Client: One lysine stands out at this site, a positive charge among the isoleucines of a target helix. The target is a histidine kinase/HSP90-like ATPase domain-containing protein from Anaerococcus.

Its sequence is: MDTISLTIPPKTIYLKSMRLLAASLASDIGFDIEEVEDIRVVVSEAINYKMSDRNIKINFYTKENLMKVEVIGKDREIEEENLKIKQIILEQLADKVEVFEDKIILTKEK

The starting 64-residue minibinder is: NEPDVSFVLRLSEVKYRRFLRIIRALEKFPGRNLWELLGEEDGIYYVYPTVTESAKEDLVRIFQ

Structure prediction before any mutation:
């Protein structure tokens, strides 16, 4: 299992780079085009959820049939109902979404 | 409580399938329709969601 770790400043200009990295890793694992696009979107949205005034750490964990992405950072202040909506959206793009106070973990399996 | 807003998205077929997955999941909670299909022209789907401003921000970001 390979691990790639990054820390980015909390600026939306870096989301493009993270989407590109996520797509590249997912493609190399062998996810199909639609799955790769879903992964791009869900990773970008998870990072945006952590877009606050602190740096964001992202860990990509990959192996033959599995990609996990761990997004670590300070939550944005969001009303409870809006948080539930955001989690529902993420769950349509990844196989598993786990939301903790300090991190979000995304899982996609082939 | 945040009022609903309506807006139009222009979606390719692939994005339209993704939109359907998302919006149908969102509809389960209020138990009501949150969108309508306005039409289709040249492989482009025009959808008209009616959602909260927070949900609009998410959808616009995802589907732009």
């Amino acid at each position: 299992m390979d691990t790639i770790s990054l820390t980015i400043p909390p600026k939306t200009i870096y989301l493009k780079s993270m989407r590109l990295l996520a797509a590249s890793l997912a493609s190399d694992i062998g996810f199909d085009i639609e799955e790769v696009e879903d992964i791009r979107v869900v990773v970008s949205e998870a990072i945006n959820y952590k877009m606050s005034d602190r740096n964001i750490k992202i860990n990509f964990y990959t192996k033959e049939n599995l990609m996990k992405v761990e997004v670590i950072g300070k939550d944005r202040e969001i009303e409870e109902e809006n948080l539930k909506i955001k989690q529902i959206i993420l769950e349509q793009l990844a196989d598993k979404v786990e939301v903790f106070e300090d991190k979000i973990i995304l899982t996609k399996e082939k | 409580n945040e009022p609903d807003v309506s807006f139009v998205l222009r979606l390719s077929e692939v994005k339209y399938r993704r939109f359907l997955r998302i919006i149908r999941a969102l509809e389960k909670f209020p138990g009501r329709n949150l969108w309508e299909l306005l039409g289709e022209e040249d492989g482009i789907y025009y959808v008209y969601p009616t959602v909260t401003e927070s949900a609009k921000e998410d959808l616009v970001r995802i589907f732009q």

Consultant: That is target Lys86, and the site also includes the acidic Glu34, Glu37, Asp38 and Glu45. The binder faces it with two helices. All structures here are computed, so every binding effect is a prediction, not a measurement.

Client: True or false: Ala25 to Leu, in the binder's first helix, would boost affinity.

Consultant: False; predicted affinity falls sharply. Alanine rests against target Gln92, while the leucine variant has no reliable docked position. There may be too little room for a larger side chain.

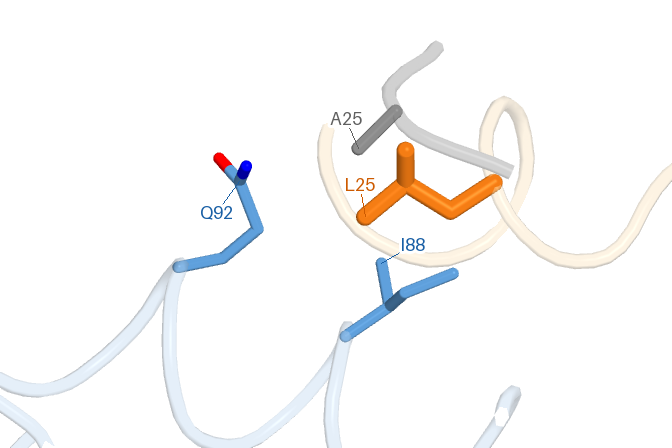
Binder Ala25 to Leu near target Ile88 and Gln92, with the old side chain gray, the new orange and target residues blue. Only one of the repeated predictions is pictured each time, with dashes for its possible hydrogen bonds; the text counts only contacts that most of the models share.

Client: If Arg21 to Asn went into that helix, would the complex be more or less stable?

Consultant: Much less stable, as modelled. Arginine forms salt bridges with target Glu34 and Asp38 and hydrogen-bonds to the Gln92 backbone. Short, neutral asparagine probably cannot span those partners, and no convincing complex emerges.

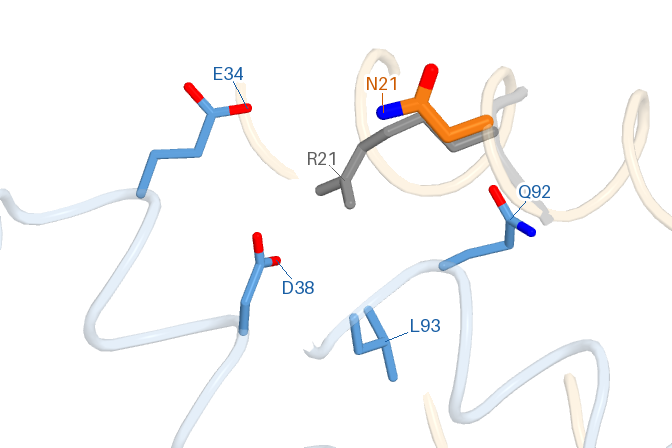
Binder Arg21 to Asn near target Glu34, Asp38 and Gln92.

Client: For binding, is Arg18 to Met, also in the first helix, an upgrade or a downgrade?

Consultant: A predicted upgrade, and it becomes the running best. Methionine gives up the salt bridge to target Asp38, keeps Leu93 and adds packing on Glu37 and Val41. Binder Val14 and Lys15 also engage target Glu37, the lysine through a salt bridge. A flexible nonpolar chain seems to suit this partly greasy spot.

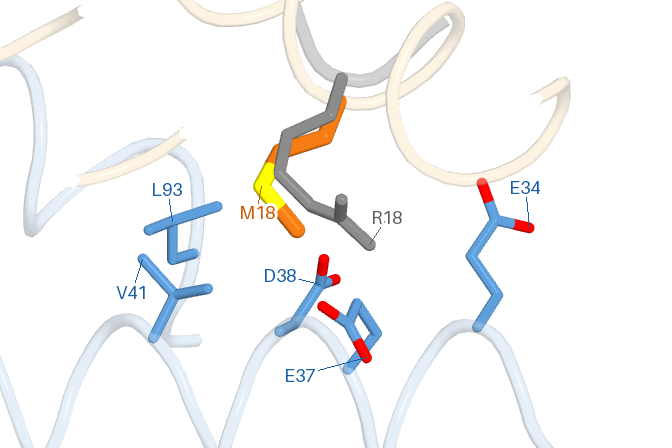
Binder Arg18 to Met near target Glu37, Asp38, Val41 and Leu93.

Client: True or false: affinity would rise with Val14 to Ile and Phe29 to His in the first helix, plus Ser54 to Thr and Ala55 to Ile in the second.

Consultant: True, computed affinity goes up, and all four carry forward. Ile14 adds target Ile33 to its Glu34 and Glu37 contacts, and Ile55 reaches target Ile85 where alanine had no steady partner. His29 keeps target Ile88 but loses Lys84 and Ile85, while Thr54 stays against target Asn82 without serine's hydrogen bond. The new hydrophobic packing may outweigh the losses, though no single mutation can be credited.

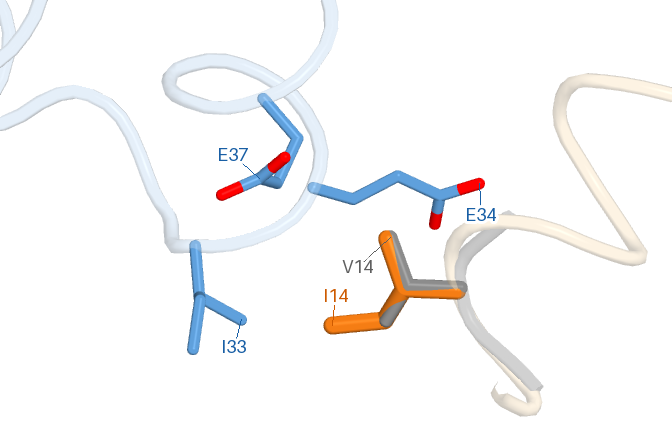
Binder Val14 to Ile near target Ile33, Glu34 and Glu37.

Client: Would Asp58 to Met, in the binder's second helix, make the complex more or less stable?

Consultant: Far less stable, by prediction. Aspartate pairs with target Lys86 and touches Ile89, despite lying near the like-charged Glu45. Methionine meets only target Asn82, and binder Ile22 and Arg61 lose some packing. The salt bridge appears to be worth the nearby repulsion.

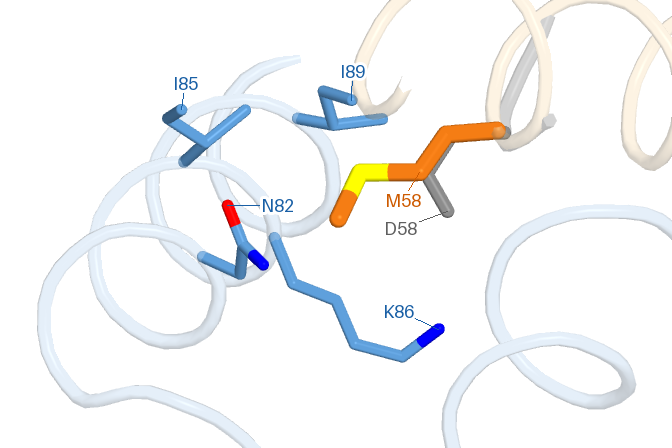
Binder Asp58 to Met near target Asn82, Lys86 and Ile89.

Client: Is Asp58 to Met an upgrade or a downgrade when joined by Ser6 to Thr and Ser12 to Thr in loops, and Glu13 to Ala in the first helix?

Consultant: A downgrade in predicted binding. Met58 now lies against target Asn82, Ile85 and Ile89, but that apparently does not replace the Lys86 salt bridge. The other three positions have no lasting target contact before or after.

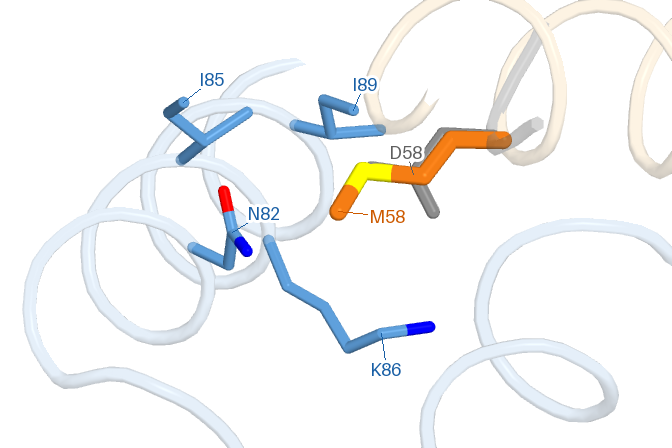
Binder Asp58 to Met near target Asn82, Ile85, Lys86 and Ile89.

Client: True or false: Arg17 to Glu, Arg21 to Ala, Ile22 to Val and Leu26 to Ala, all in the first helix, would strengthen binding.

Consultant: False; expected affinity drops steeply, with no dependable binding arrangement. Both arginines had paired with target Glu34, which glutamate would likely repel. Ile22 had covered target Ile89, Gln92 and Leu93, and Leu26 target Ile88. Charge and packing change together, so the blame cannot be divided.

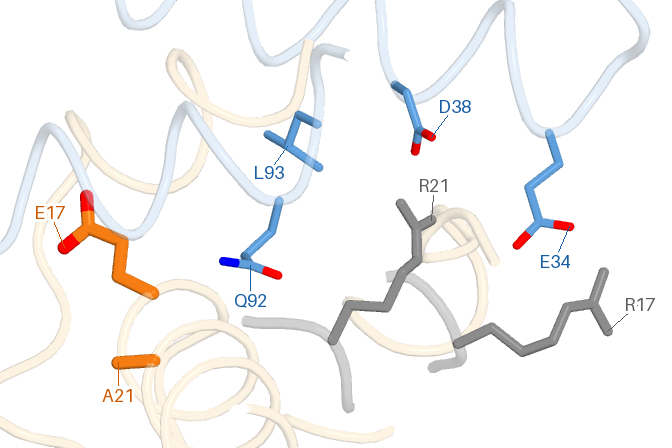
Binder Arg21 to Ala and Arg17 to Glu, laid onto the earlier design's pose near target Glu34, Asp38 and Gln92.

Client: With binder Arg17 to Leu, Arg21 to Asn, Leu26 to Tyr and Thr54 to Tyr, is the complex more or less stable?

Consultant: Much less stable in the model, which cannot place the binder reliably. The arginines serving the target's acidic patch are gone, and bulky tyrosines replace residues that met target Ile88 and Asn82. Arg21 to Asn is damaging alone and could be explanation enough.

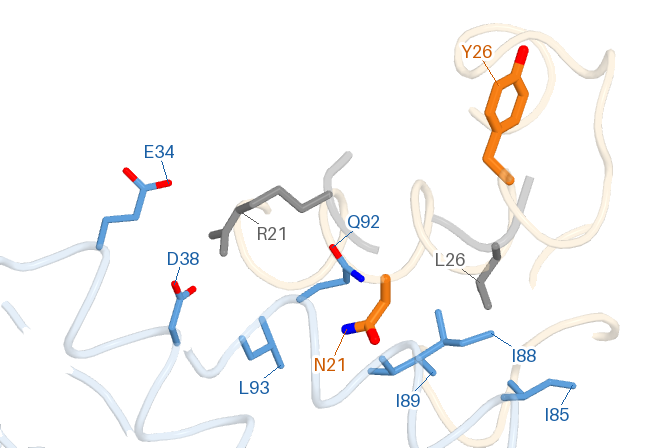
Binder Arg21 to Asn and Leu26 to Tyr, laid onto the earlier design's pose near target Glu34, Asp38 and Ile88.

Client: Is Arg61 to Ile, in the second helix, an upgrade or a downgrade?

Consultant: A large predicted downgrade. Arginine lies along target Glu45 and Asn48 and forms a salt bridge with Glu45, although the positive Lys86 is close. Isoleucine has only a backbone hydrogen bond to target Arg19. Binder Leu26 gains target Ile89, apparently too little to compensate.

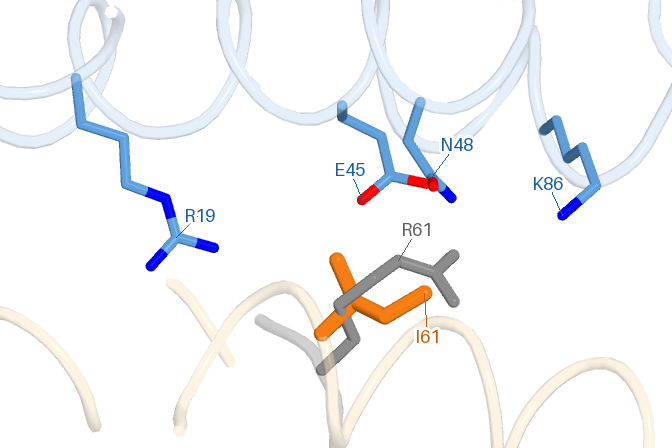
Binder Arg61 to Ile near target Arg19, Glu45, Asn48 and Lys86.

Client: True or false: mutating its neighbor, Ile62 to His, would boost affinity.

Consultant: False; modelled affinity goes far down. Isoleucine nestles against target Val41 and Glu45, whereas the variant finds no trustworthy fit. A flat, polar ring probably matches that surface poorly.

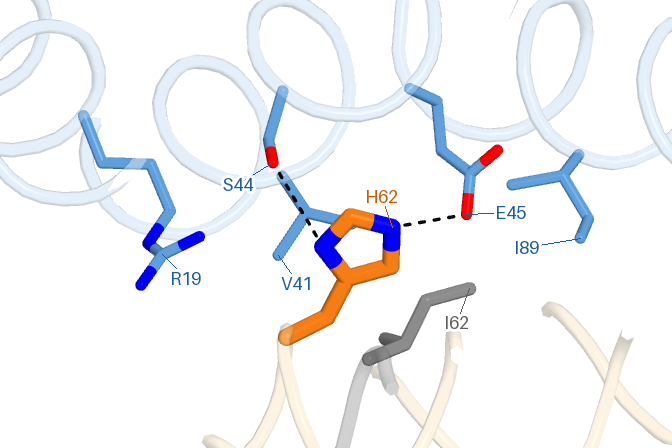
Binder Ile62 to His near target Val41, Ser44, Glu45 and Ile89.

Client: If Ile14 to Val, Met18 to Ala, Ala25 to Leu and Ile62 to Val went into the binder, would stability rise or fall?

Consultant: The complex is predicted to be far less stable, and its geometry is uncertain. Three mutations shorten side chains that touched target residues including Ile33, Glu37 and Val41. The fourth is the leucine already disfavored beside target Gln92, so the cost of the shortening is unknown.

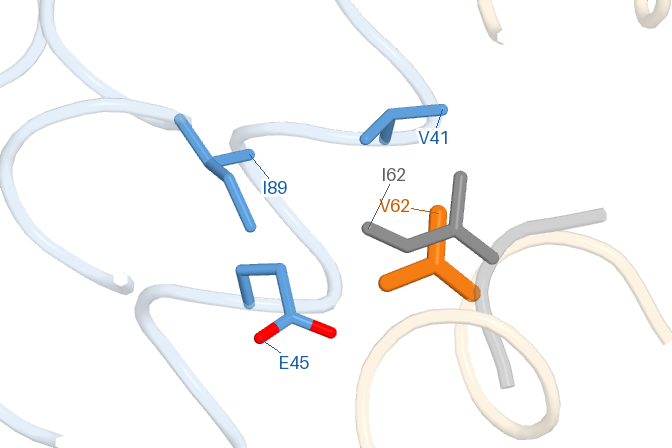
Binder Ile62 to Val near target Val41, Glu45 and Ile89.

Client: Is binder Met18 to Ile an upgrade or a downgrade?

Consultant: A large downgrade in computed binding. Isoleucine keeps target Glu37 but loses Val41 and Leu93, while binder Arg17 adds packing on target Glu34. Being hydrophobic seems insufficient here: the longer methionine and arginine both reach Leu93.

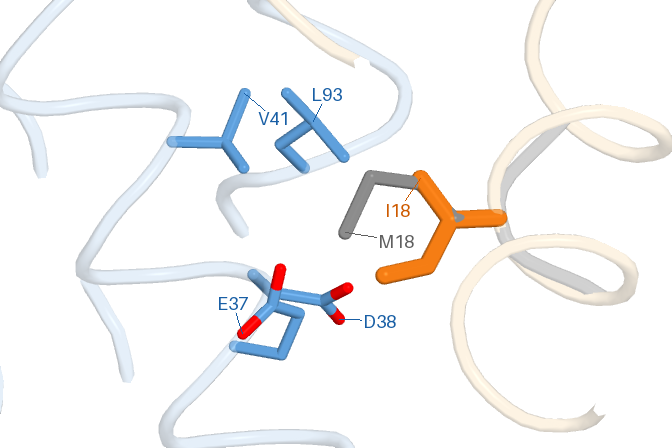
Binder Met18 to Ile near target Glu37, Val41 and Leu93.

Client: True or false: Pro30 to Leu, late in the first helix, would raise affinity.

Consultant: True, predicted affinity goes up, making this the running best. Proline had no steady contact, and leucine only grazes target Glu81 and Ile85. Binder His29, however, gains a hydrogen bond to target Glu81 and packing on Lys84, while binder Lys15 comes near the like-charged target Arg40. The benefit may be indirect, with proline's removal letting the helix settle.

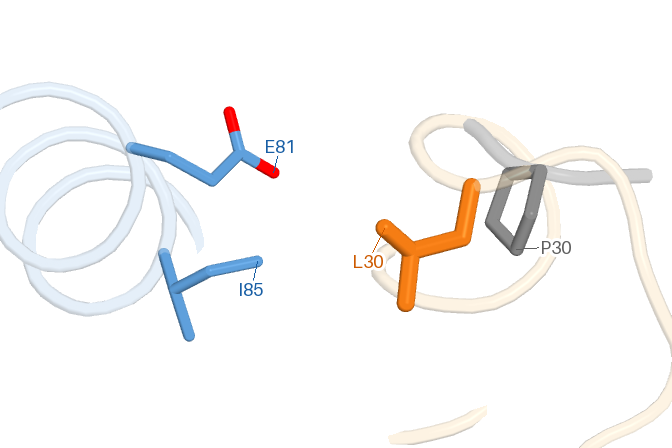
Binder Pro30 to Leu near target Glu81 and Ile85.

Client: Would binder Ile22 to Ser leave the complex more or less stable?

Consultant: Far less stable, the prediction says. Serine still touches target Ile89 but loses Gln92. Binder Leu26 and Ile62 gain target Ile89 as binder Asp58 leaves it, and binder Lys15 loses its salt bridge. A small polar residue in this central spot seems to unsettle the wider interface.

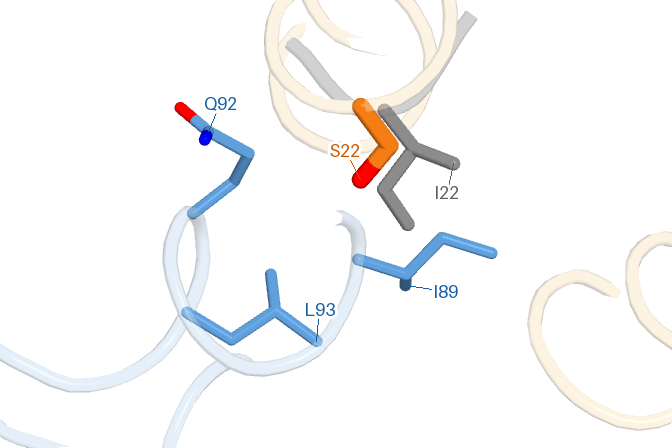
Binder Ile22 to Ser near target Ile89, Gln92 and Leu93.

Client: Upgrade or downgrade: Lys15 to Arg, Arg17 to Gln, Ile22 to Glu and Leu30 to Met, all in the first helix?

Consultant: A severe predicted downgrade, with no credible docking. Glu22 would put a charge against target Ile89, and Gln17 cannot form the salt bridge to target Glu34. Either could hurt, but neither is separated from the changes at Lys15, which paired with target Glu37, or the peripheral Leu30.

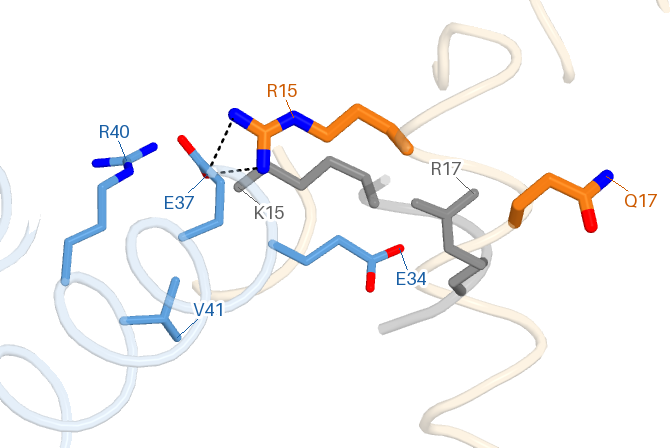
Binder Lys15 to Arg and Arg17 to Gln near target Glu34, Glu37 and Arg40.

Client: True or false: binder His29 to Tyr and Thr54 to Ser, with Glu36 to Lys and Tyr48 to Ser in the strands, would boost affinity.

Consultant: False; expected affinity stays about level, and the running best stands. Tyr29 keeps histidine's contacts and adds packing on target Glu81 and Ile85, and binder Leu30 settles against that isoleucine too. Ser54 trades packing for a hydrogen bond with target Asn82, and the strand positions stay off the interface. The contacts do not explain the lack of gain.

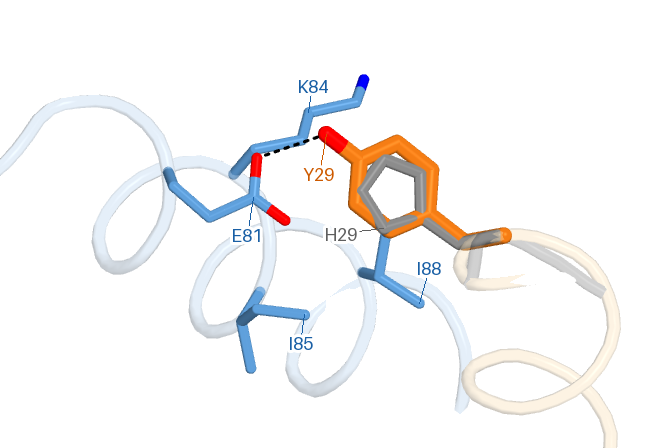
Binder His29 to Tyr near target Glu81, Lys84, Ile85 and Ile88.

Client: With binder Arg17 to Asn, Met18 to Ala, Thr54 to His and Asp58 to Val, would the complex be more or less stable?

Consultant: Less stable, as computed. Asn17 merely brushes target Glu34, and Ala18 swaps methionine's packing for a faint touch on target Asp38. Val58 keeps target Ile89 but loses Lys86, while His54 adds target Ile85 to Asn82. Binder Ile22 and Leu26 also gain packing, which probably cannot offset the salt bridges lost at binder positions 15, 17 and 58.

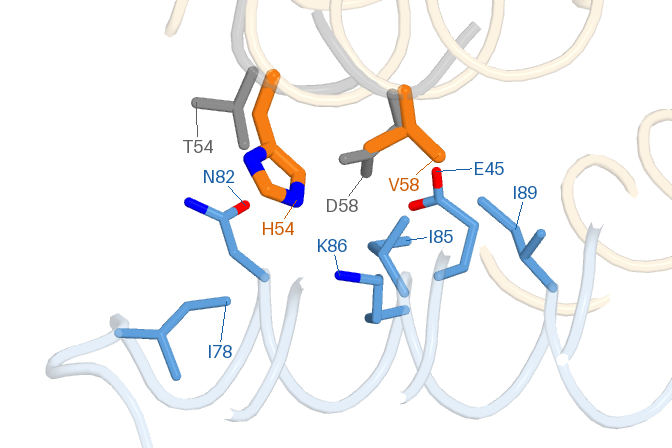
Binder Asp58 to Val and Thr54 to His near target Asn82, Ile85, Lys86 and Ile89.

Client: Which design is best overall?

Consultant: The one carrying Val14 to Ile, Arg18 to Met, Phe29 to His, Pro30 to Leu, Ser54 to Thr and Ala55 to Ile. It is predicted to bind far better than the start, with a confidently modelled interface.

Its sequence is: NEPDVSFVLRLSEIKYRMFLRIIRALEKHLGRNLWELLGEEDGIYYVYPTVTETIKEDLVRIFQ

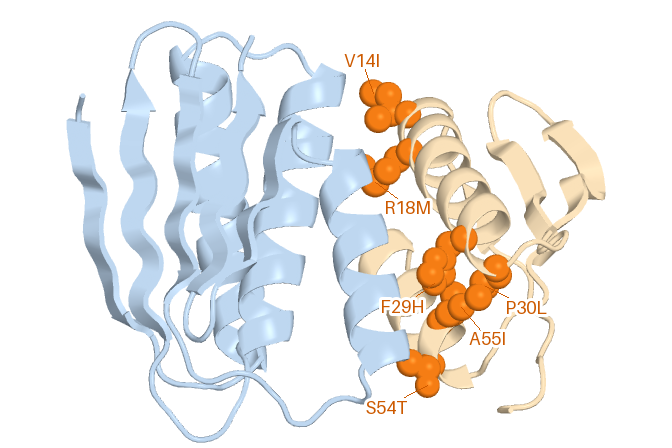
The whole final complex, with the target pale blue, the binder pale orange and side chains that differ from the start as orange spheres.

Client: So what does this target want from a binder?

Consultant: The predictions favor matched charges around well-fitted nonpolar side chains. Binder Arg21 serves target Glu34 and Asp38, binder Arg61 target Glu45, and binder Asp58 target Lys86. Binder Lys15 and Arg17 add salt bridges, though neither is tested alone.

For packing, they favor a long, flexible Met18 against target Val41 and Leu93, Ile22 against target Ile89, Ile62 against target Val41, and a small Ala25 beside target Gln92. At the binder's edge, leucine is preferred to proline at 30, while 29 and 54 appear more tolerant. Binder Ile14 and Ile55 have support only as part of a group.

They disfavor trading the salt bridges at binder positions 21, 58 and 61 for neutral side chains, putting polar residues at 22 or 62, adding bulk at 25, or using a shorter, branched chain at 18.